Biochemist: How does an antibody grip a mostly helical surface where exposed leucines and methionines lie among acids and polar side chains? Our target is a phage gp6-like head-tail connector protein from Lactobacillaceae: MTVNPTELMDELHIDQSPTELTTVTNLINEATEIVNHSVSSTETQYQASSIYDLAIKTLATQLYYDRELSKGMSAGLLMMLDQLQGMVSGSDPDGT

The starting Fv is: VH: QVQLQESGPGLVAPSQSLSITCTVSGFSHIYYVINWVRQPPGKGLEWLGMIFRNGQTFYNSALKSRLSISKDNSKSQVFLKMNSLHTDDTARYYCARAVYFAIEYWGQGTTVTVSS VL: DIVLTQSPASLSASVGETVTITCRASGNIFREVAWYQQKQGKSPQLLVYYASNLADGVPSRFSGSGSGTQYSLKINSLQPDDFGSYYCQHYGSPHTFGGGTKLEIK

Computed backbone of the complex, before any changes:
Amino acid sequence: MTVNPTELMDELHIDQSPTELTTVTNLINEATEIVNHSVSSTETQYQASSIYDLAIKTLATQLYYDRELSKGMSAGLLMMLDQLQGMVSGSDPDGT
Amino acid sequence: QVQLQESGPGLVAPSQSLSITCTVSGFSHIYYVINWVRQPPGKGLEWLGMIFRNGQTFYNSALKSRLSISKDNSKSQVFLKMNSLHTDDTARYYCARAVYFAIEYWGQGTTVTVSS
Amino acid sequence: DIVLTQSPASLSASVGETVTITCRASGNIFREVAWYQQKQGKSPQLLVYYASNLADGVPSRFSGSGSGTQYSLKINSLQPDDFGSYYCQHYGSPHTFGGGTKLEIK
Repeated sequence: MTVNPTELMDELHIDQSPTELTTVTNLINEATEIVNHSVSSTETQYQASSIYDLAIKTLATQLYYDRELSKGMSAGLLMMLDQLQGMVSGSDPDGT
Repeated sequence: QVQLQESGPGLVAPSQSLSITCTVSGFSHIYYVINWVRQPPGKGLEWLGMIFRNGQTFYNSALKSRLSISKDNSKSQVFLKMNSLHTDDTARYYCARAVYFAIEYWGQGTTVTVSS
Repeated sequence: DIVLTQSPASLSASVGETVTITCRASGNIFREVAWYQQKQGKSPQLLVYYASNLADGVPSRFSGSGSGTQYSLKINSLQPDDFGSYYCQHYGSPHTFGGGTKLEIK
């Protein structure tokens, strides 16, 4: 797990109750699966990027406040996902 | 060595169209999110729109009907078009590359004056 | 659309002072906030992203904080090079800048 649940809760000013810790942990796991599916690659080098952790934190935060994503993913999150997709071999602009 | 260079018309009459070209150098990084931002003289920054690596575009809702952003990756160029110009569109226009969701690399900007 | 209200609009301070600039959003912006510095006649430069992460090369006397609708940029021990304009930016939906804060030498 690359994103620390208690750190995210501190950033969001969420009380560190056992119930909230369980909720946030589950949302981070769900967000991780969604981000991984969005990139949809057997290559995992994108997971070492700081963009990866920020995308997970951003999505988990949106799910915490709007579990149905009634307004869709934010433009900022979509921008991060676009960049992560660009990091896999079919999208590498360096061509090495 | 990523560099962005804006090239625009300088002076344009009201009601006409503006076209600005952003040329990106540092070729290994041509697949980025490019933002357009303007700044009227003595005023603050105004976000205009952006184009994603995959070609998806987003626009400032107040200006959306007048804006078009496109790109040509083979020439490392991104284009801004704005129709139906007003004198209020007088500004310095920047293209800028986002890293993550933040705008980290900015061009020098090009000044466009809309005047009769 | 999210509206960012940045305050103060202008601020005079002396070298060595500590200042805080605030950015209030009309709704929760979920830490999708960046801060930029713009010196007179120059392009903006990124200072902070994700509310509190310092961009590469930014001195540690700069710090960002906040959550929900309230965000701040703090500059400890002002240096002569810090005078200029500062902008917060939300990049979630839609992208928008705050009105700016002009920081001038007293």

Structural biologist: It must cover the greasy parts while giving buried polar groups partners. Every structure and binding verdict here comes from computation, not measurement. Numbering is sequential along each chain; H: and L: mark the antibody's heavy and light chains, and unprefixed residues are the target's. Each variant is compared with the template, the best design so far.

Biochemist: What does L:glutamate 32 to aspartate do in CDR-L1?

Structural biologist: It ranks far worse. The glutamate rests against Thr58 and hydrogen-bonds to Ser74, whereas the variant has no reliable pose. Aspartate keeps the charge but is one methylene shorter, so reach probably matters.

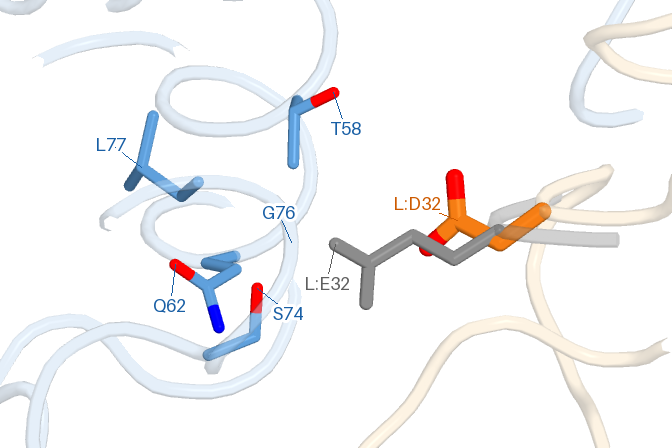
L:glutamate 32 to aspartate near Thr58 and Ser74, with the old side chain gray, the new one orange and target residues blue. Here and below, any dashes link polar atoms that lie close in one sampled model; the text goes by what most predictions agree on, which may be fewer bonds.

Biochemist: And L:histidine 95 to phenylalanine, in CDR-L3?

Structural biologist: That is a better predicted binder and becomes the template. Histidine only grazes Ala75 and Gly76; phenylalanine settles against Ala75 and Met79. A nonpolar ring plausibly suits that greasy patch.

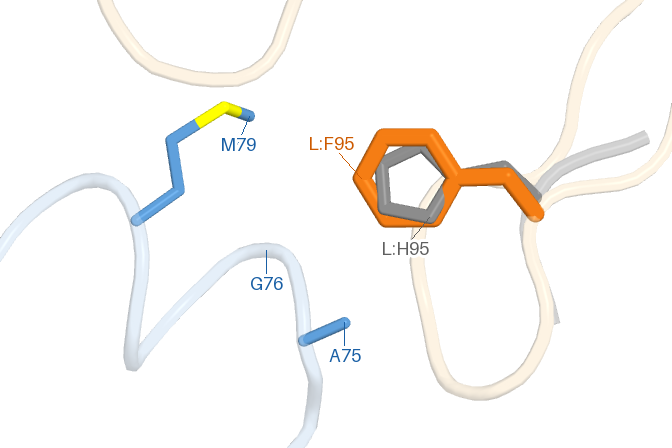
L:histidine 95 to phenylalanine beside Ala75, Gly76 and Met79.

Biochemist: Suppose we pair H:tyrosine 100 to histidine with L:glutamate 32 to glycine?

Structural biologist: The pair is predicted to be severely damaging, with no dependable pose. In the template, H:Tyr100 of CDR-H3 hydrogen-bonds to Ser50, leans on Ile51 and bonds through its backbone to Gln83. Glycine removes the side chain reaching Ser74, but blame cannot be divided.

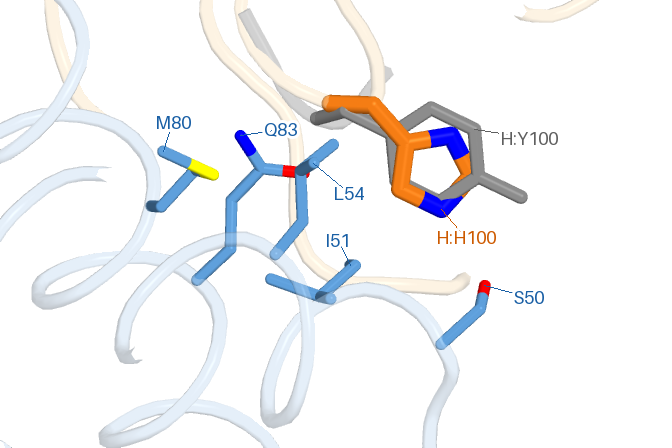
H:tyrosine 100 to histidine near Ser50, Ile51 and Gln83, with the variant laid onto the earlier pose.

Biochemist: What about H:tyrosine 32 to histidine, in CDR-H1?

Structural biologist: It ranks about the same, so the template stays. Neither ring holds a steady target contact, though H:Phe58 picks up Leu78 elsewhere.

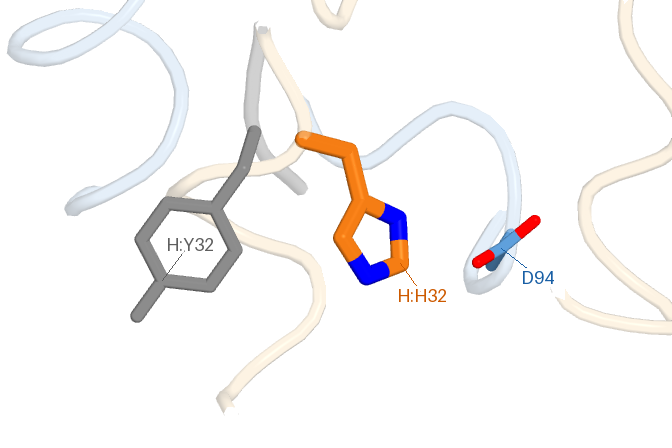
H:tyrosine 32 to histidine, with Asp94.

Biochemist: How does H:tyrosine 100 to leucine fare?

Structural biologist: It is a poorer predicted binder. Leucine preserves the Ile51 contact and the backbone bond to Gln83 but cannot hydrogen-bond to Ser50. That loss or its different shape could contribute.

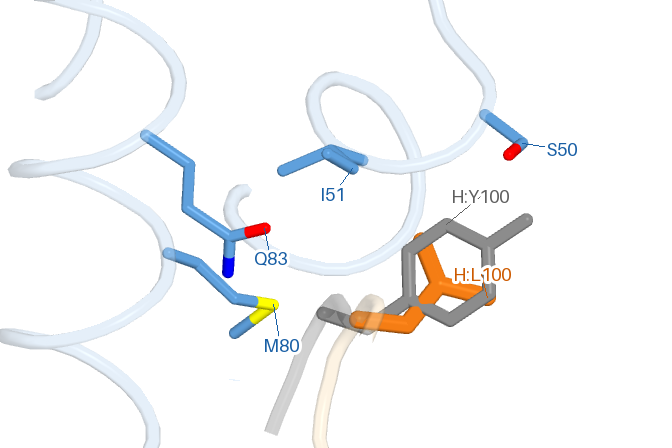
H:tyrosine 100 to leucine near Ser50, Ile51 and Gln83.

Biochemist: Nearby, H:alanine 102 to arginine?

Structural biologist: This ranks worse. Alanine brushes Met79, while arginine finds no lasting partner. Some packing appears elsewhere, but H:Phe52 loses its contact with Asp82, and H:Arg53 loses backbone-involving hydrogen bonds to it. The bulky cation may disturb how CDR-H2 sits.

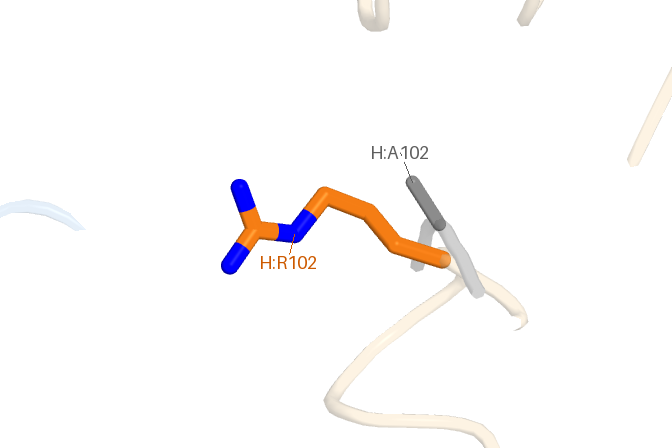
H:alanine 102 to arginine, with no target residue close enough to draw.

Biochemist: And H:tyrosine 100 to glutamine?

Structural biologist: It is predicted to be tolerated, without displacing the template. Glutamine reproduces the Ser50 hydrogen bond, Ile51 packing and backbone bond to Gln83, so a ring seems dispensable.

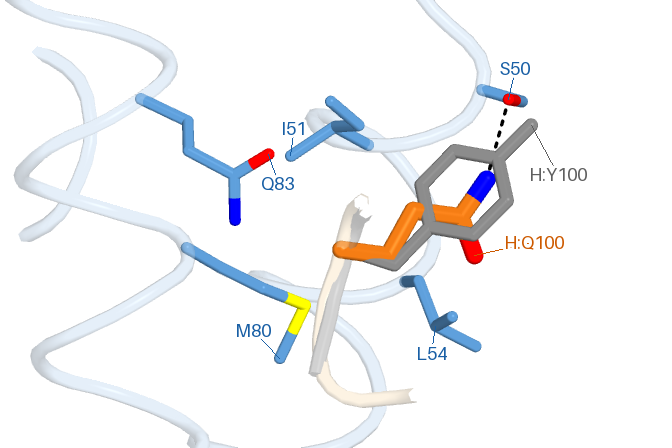
H:tyrosine 100 to glutamine near Ser50, Ile51 and Gln83.

Biochemist: In CDR-L1, what comes of L:phenylalanine 30 to glutamate?

Structural biologist: The edit is predicted to be advantageous, and it joins the template. Glutamate still lies against Thr61 and Tyr65 and adds Gln62. These neighbors all carry polar groups, so they may suit a flexible, polar chain better than a phenyl ring.

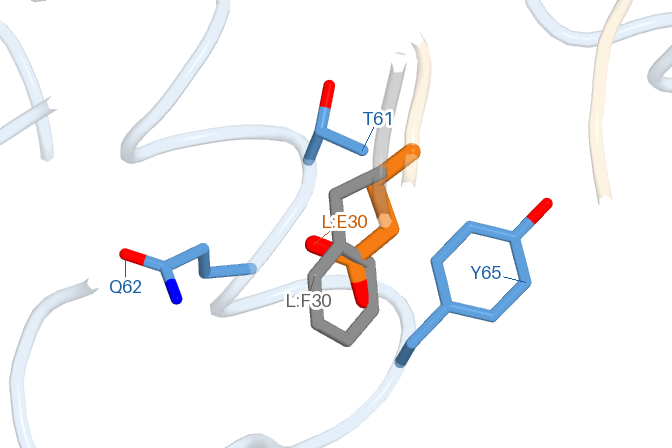
L:phenylalanine 30 to glutamate beside Thr61, Gln62 and Tyr65.

Biochemist: Next door, L:arginine 31 to glycine?

Structural biologist: That is a much poorer predicted binder. Arginine lies along Glu11 and Leu12 and hydrogen-bonds to the Glu11 backbone; glycine holds nothing. L:Ser67 also stops packing against Leu12 and His13, and L:Tyr50 against Leu54, suggesting that this whole edge loosens.

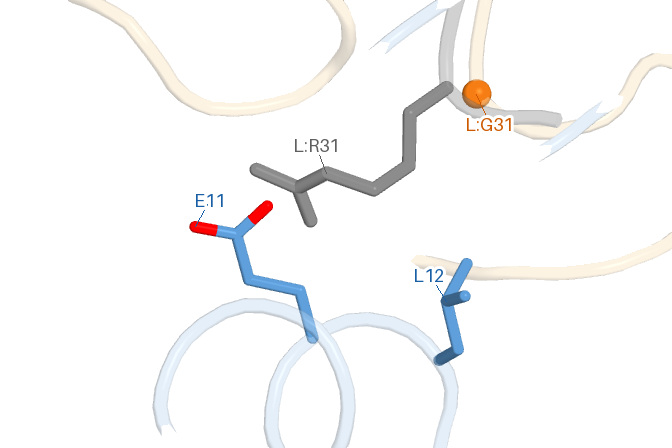
L:arginine 31 to glycine near Glu11 and Leu12.

Biochemist: Take H:arginine 53 to serine together with L:arginine 31 to methionine.

Structural biologist: Together they rank far worse. H:Arg53, in CDR-H2, forms a salt bridge with Asp82 and reaches Gln85, Gly86, Ser91 and Pro93. Serine retains only hydrogen bonds to Asp82, while H:Asn54 loses its own. Methionine keeps the Glu11 and Leu12 packing without the hydrogen bond. Both edits strip a cation from beside an acid, and either could be responsible.

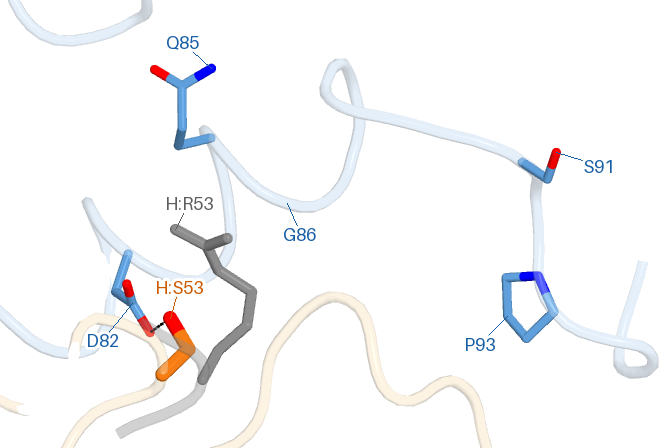
H:arginine 53 to serine near Asp82, Gln85 and Pro93.

Biochemist: What happens with H:tyrosine 100 to isoleucine?

Structural biologist: The ranking is essentially unchanged, and tyrosine stays. Isoleucine keeps Ile51 and the backbone bond to Gln83, and adds Met80. Even tyrosine lacks the Ser50 bond in this template's model, so that bond looks optional. The Met80 contact might explain why isoleucine fares differently from leucine, though their templates differ.

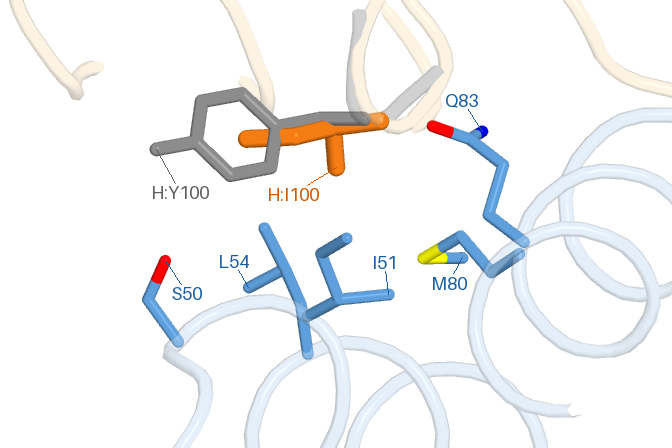
H:tyrosine 100 to isoleucine near Ile51, Met80 and Gln83.

Biochemist: And H:phenylalanine 52 to tryptophan with H:asparagine 54 to tryptophan?

Structural biologist: Predicted binding is badly damaged. H:Trp52 still covers Leu78 and Met79 but loses Asp82. H:Trp54 merely skims Asp82 and Asp94, giving up asparagine's hydrogen bonds to Asp82, and H:Arg53 lets go of Gln85. Two large rings probably crowd this polar network, though neither edit is isolated.

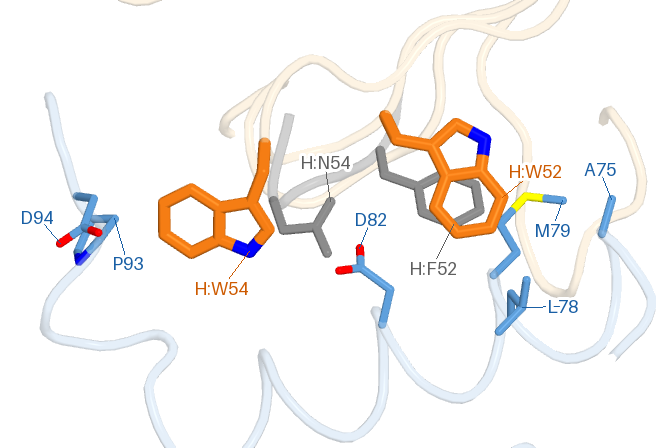
H:phenylalanine 52 and H:asparagine 54, each changed to tryptophan, near Leu78, Met79 and Asp82.

Biochemist: Back in CDR-H3, H:valine 99 to lysine?

Structural biologist: It is predicted to be neutral and is not kept. Both side chains hardly meet Gln83, and a new hydrogen bond from H:Ser28 to the Pro93 backbone brings no evident benefit.

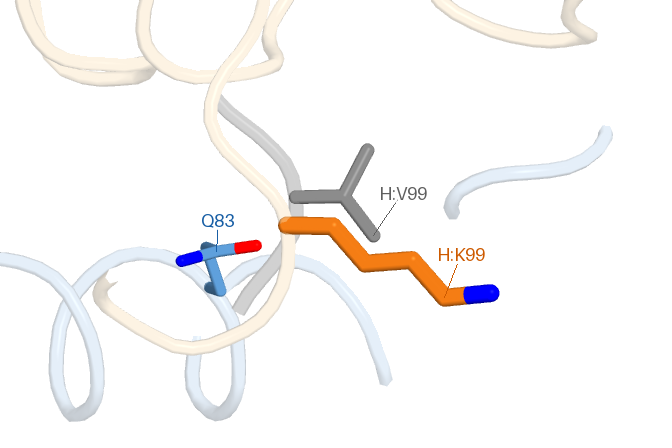
H:valine 99 to lysine near Gln83.

Biochemist: How about H:valine 33 to threonine plus L:tyrosine 91 to alanine?

Structural biologist: This variant ranks better, and both edits enter the template. Threonine touches Met79 as valine does, and alanine keeps the backbone-to-backbone bond with Gly76, which needs no ring. Elsewhere, H:Met50 gains Met79 and L:Tyr50 gains Glu11. The interface may settle more closely, but neither edit can be credited alone.

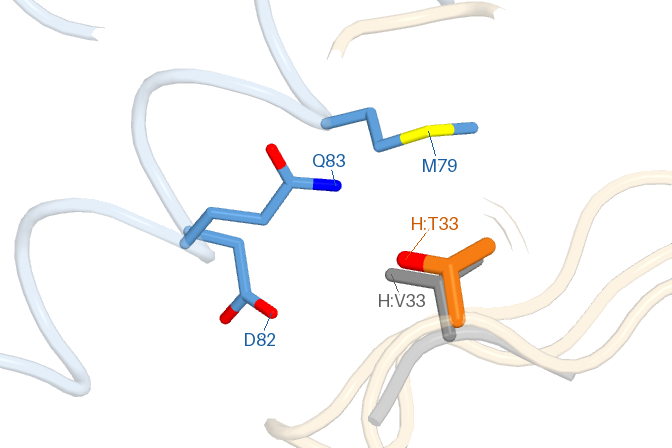
H:valine 33 to threonine near Met79, Asp82 and Gln83.

Biochemist: What of H:tyrosine 31 to phenylalanine?

Structural biologist: It ranks level with the template, which stands. Neither CDR-H1 ring engages the target steadily, so the hydroxyl appears to matter little.

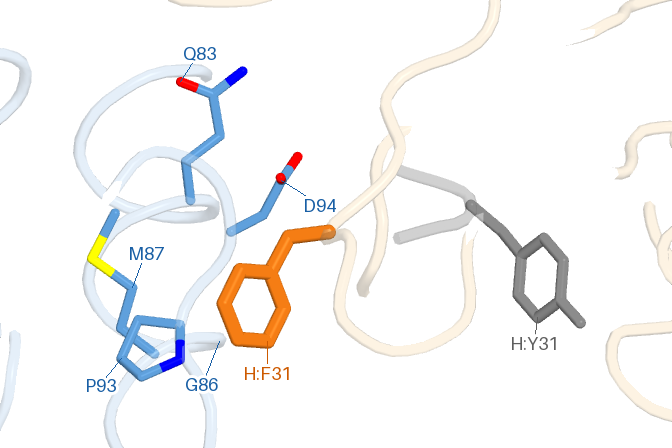
H:tyrosine 31 to phenylalanine near Gln83, Met87 and Pro93, with the old binder laid onto the new pose.

Biochemist: Consider H:phenylalanine 58 to tryptophan with L:tyrosine 50 to glutamate.

Structural biologist: The result is a far poorer predicted binder. Tryptophan keeps phenylalanine's contacts with Ala75 and Leu78. L:Tyr50, in CDR-L2, hydrogen-bonds to Glu11 and lies against Glu11, Leu54 and Lys57; glutamate retains only Leu54. The H:Met50 contact with Met79 and the H:Tyr100 bond to Gln83 also vanish. Repulsion from Glu11 is plausible, but the tryptophan may contribute.

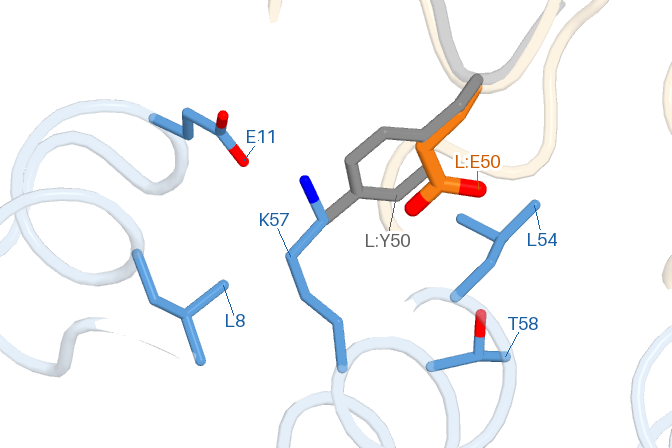
L:tyrosine 50 to glutamate near Glu11, Leu54 and Lys57.

Biochemist: And L:phenylalanine 95 to tyrosine?

Structural biologist: It is predicted to be tolerated, and phenylalanine remains. Tyrosine keeps Met79 and adds Ala75 and Gly76, with new hydrogen bonds from L:Glu32 to Gln62 and L:Ser93 to the Ala75 backbone. The contacts do not explain why no gain follows.

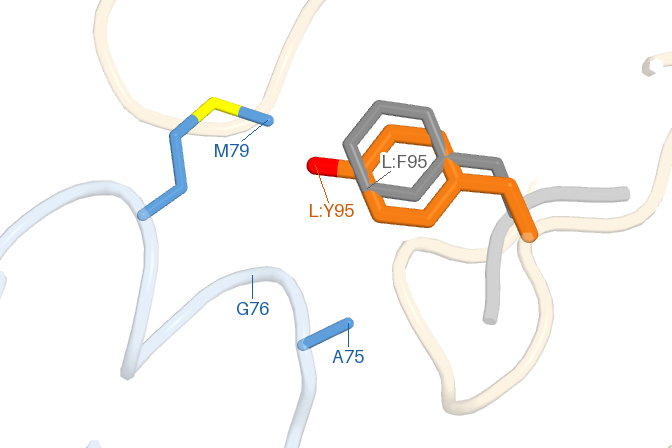
L:phenylalanine 95 to tyrosine beside Ala75, Gly76 and Met79.

Biochemist: What does H:tyrosine 32 to phenylalanine do?

Structural biologist: The ranking holds steady, as does the template. Like tyrosine and histidine here, phenylalanine makes no persistent target contact.

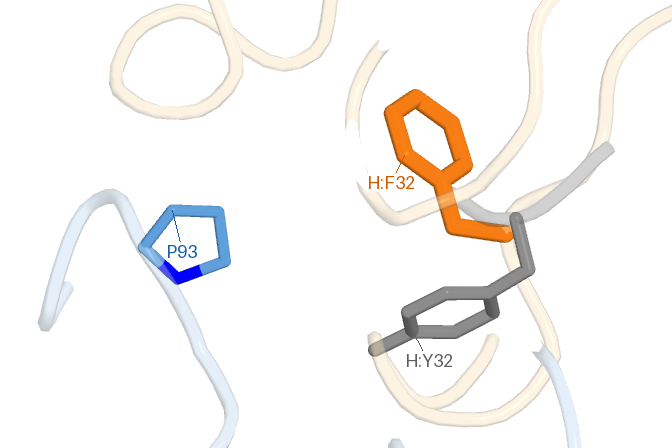
H:tyrosine 32 to phenylalanine, with Pro93.

Biochemist: Which design comes out best overall?

Structural biologist: The one carrying L:histidine 95 to phenylalanine, L:phenylalanine 30 to glutamate, H:valine 33 to threonine and L:tyrosine 91 to alanine. It ranks far better than the start, with a confidently predicted interface: VH: QVQLQESGPGLVAPSQSLSITCTVSGFSHIYYTINWVRQPPGKGLEWLGMIFRNGQTFYNSALKSRLSISKDNSKSQVFLKMNSLHTDDTARYYCARAVYFAIEYWGQGTTVTVSS VL: DIVLTQSPASLSASVGETVTITCRASGNIEREVAWYQQKQGKSPQLLVYYASNLADGVPSRFSGSGSGTQYSLKINSLQPDDFGSYYCQHAGSPFTFGGGTKLEIK

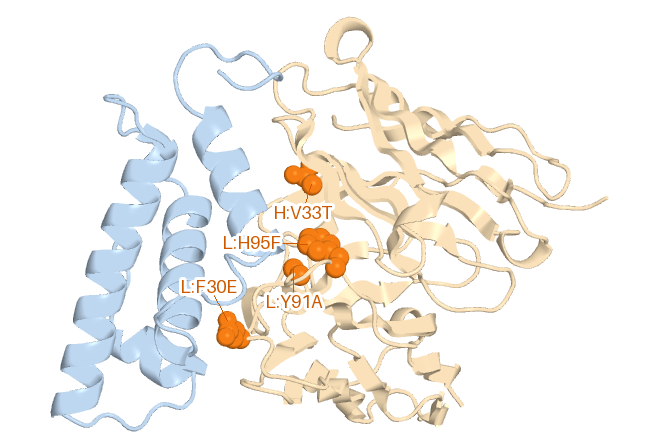
The whole final complex, with the target pale blue, the binder pale orange and side chains differing from the start as orange spheres.

Biochemist: So what does this target want from a binder?

Structural biologist: The predictions favor nonpolar cover over Ala75, Leu78, Met79 and Met80, supplied by H:Met50, H:Phe52, H:Phe58, H:Phe101 and a phenylalanine or tyrosine at L:95. Backbone bonds from L:Ala91 and L:Gly92 hold Gly76 and Ala75. Around that center, they favor matched polar partners: H:Arg53 and H:Asn54 at Asp82, L:Arg31 and L:Tyr50 at Glu11, a full-length L:Glu32 reaching Ser74, and L:Glu30 beside Gln62. H:100 accepts tyrosine, glutamine or isoleucine, while H:31, H:32 and H:99 seem permissive.

They disfavor shortening L:Glu32, removing the L:Arg31 side chain, leucine at H:100 and arginine at H:102. On the evidence of paired edits only, they also caution against losing H:Arg53, crowding Asp82 with tryptophans or placing an acid beside Glu11.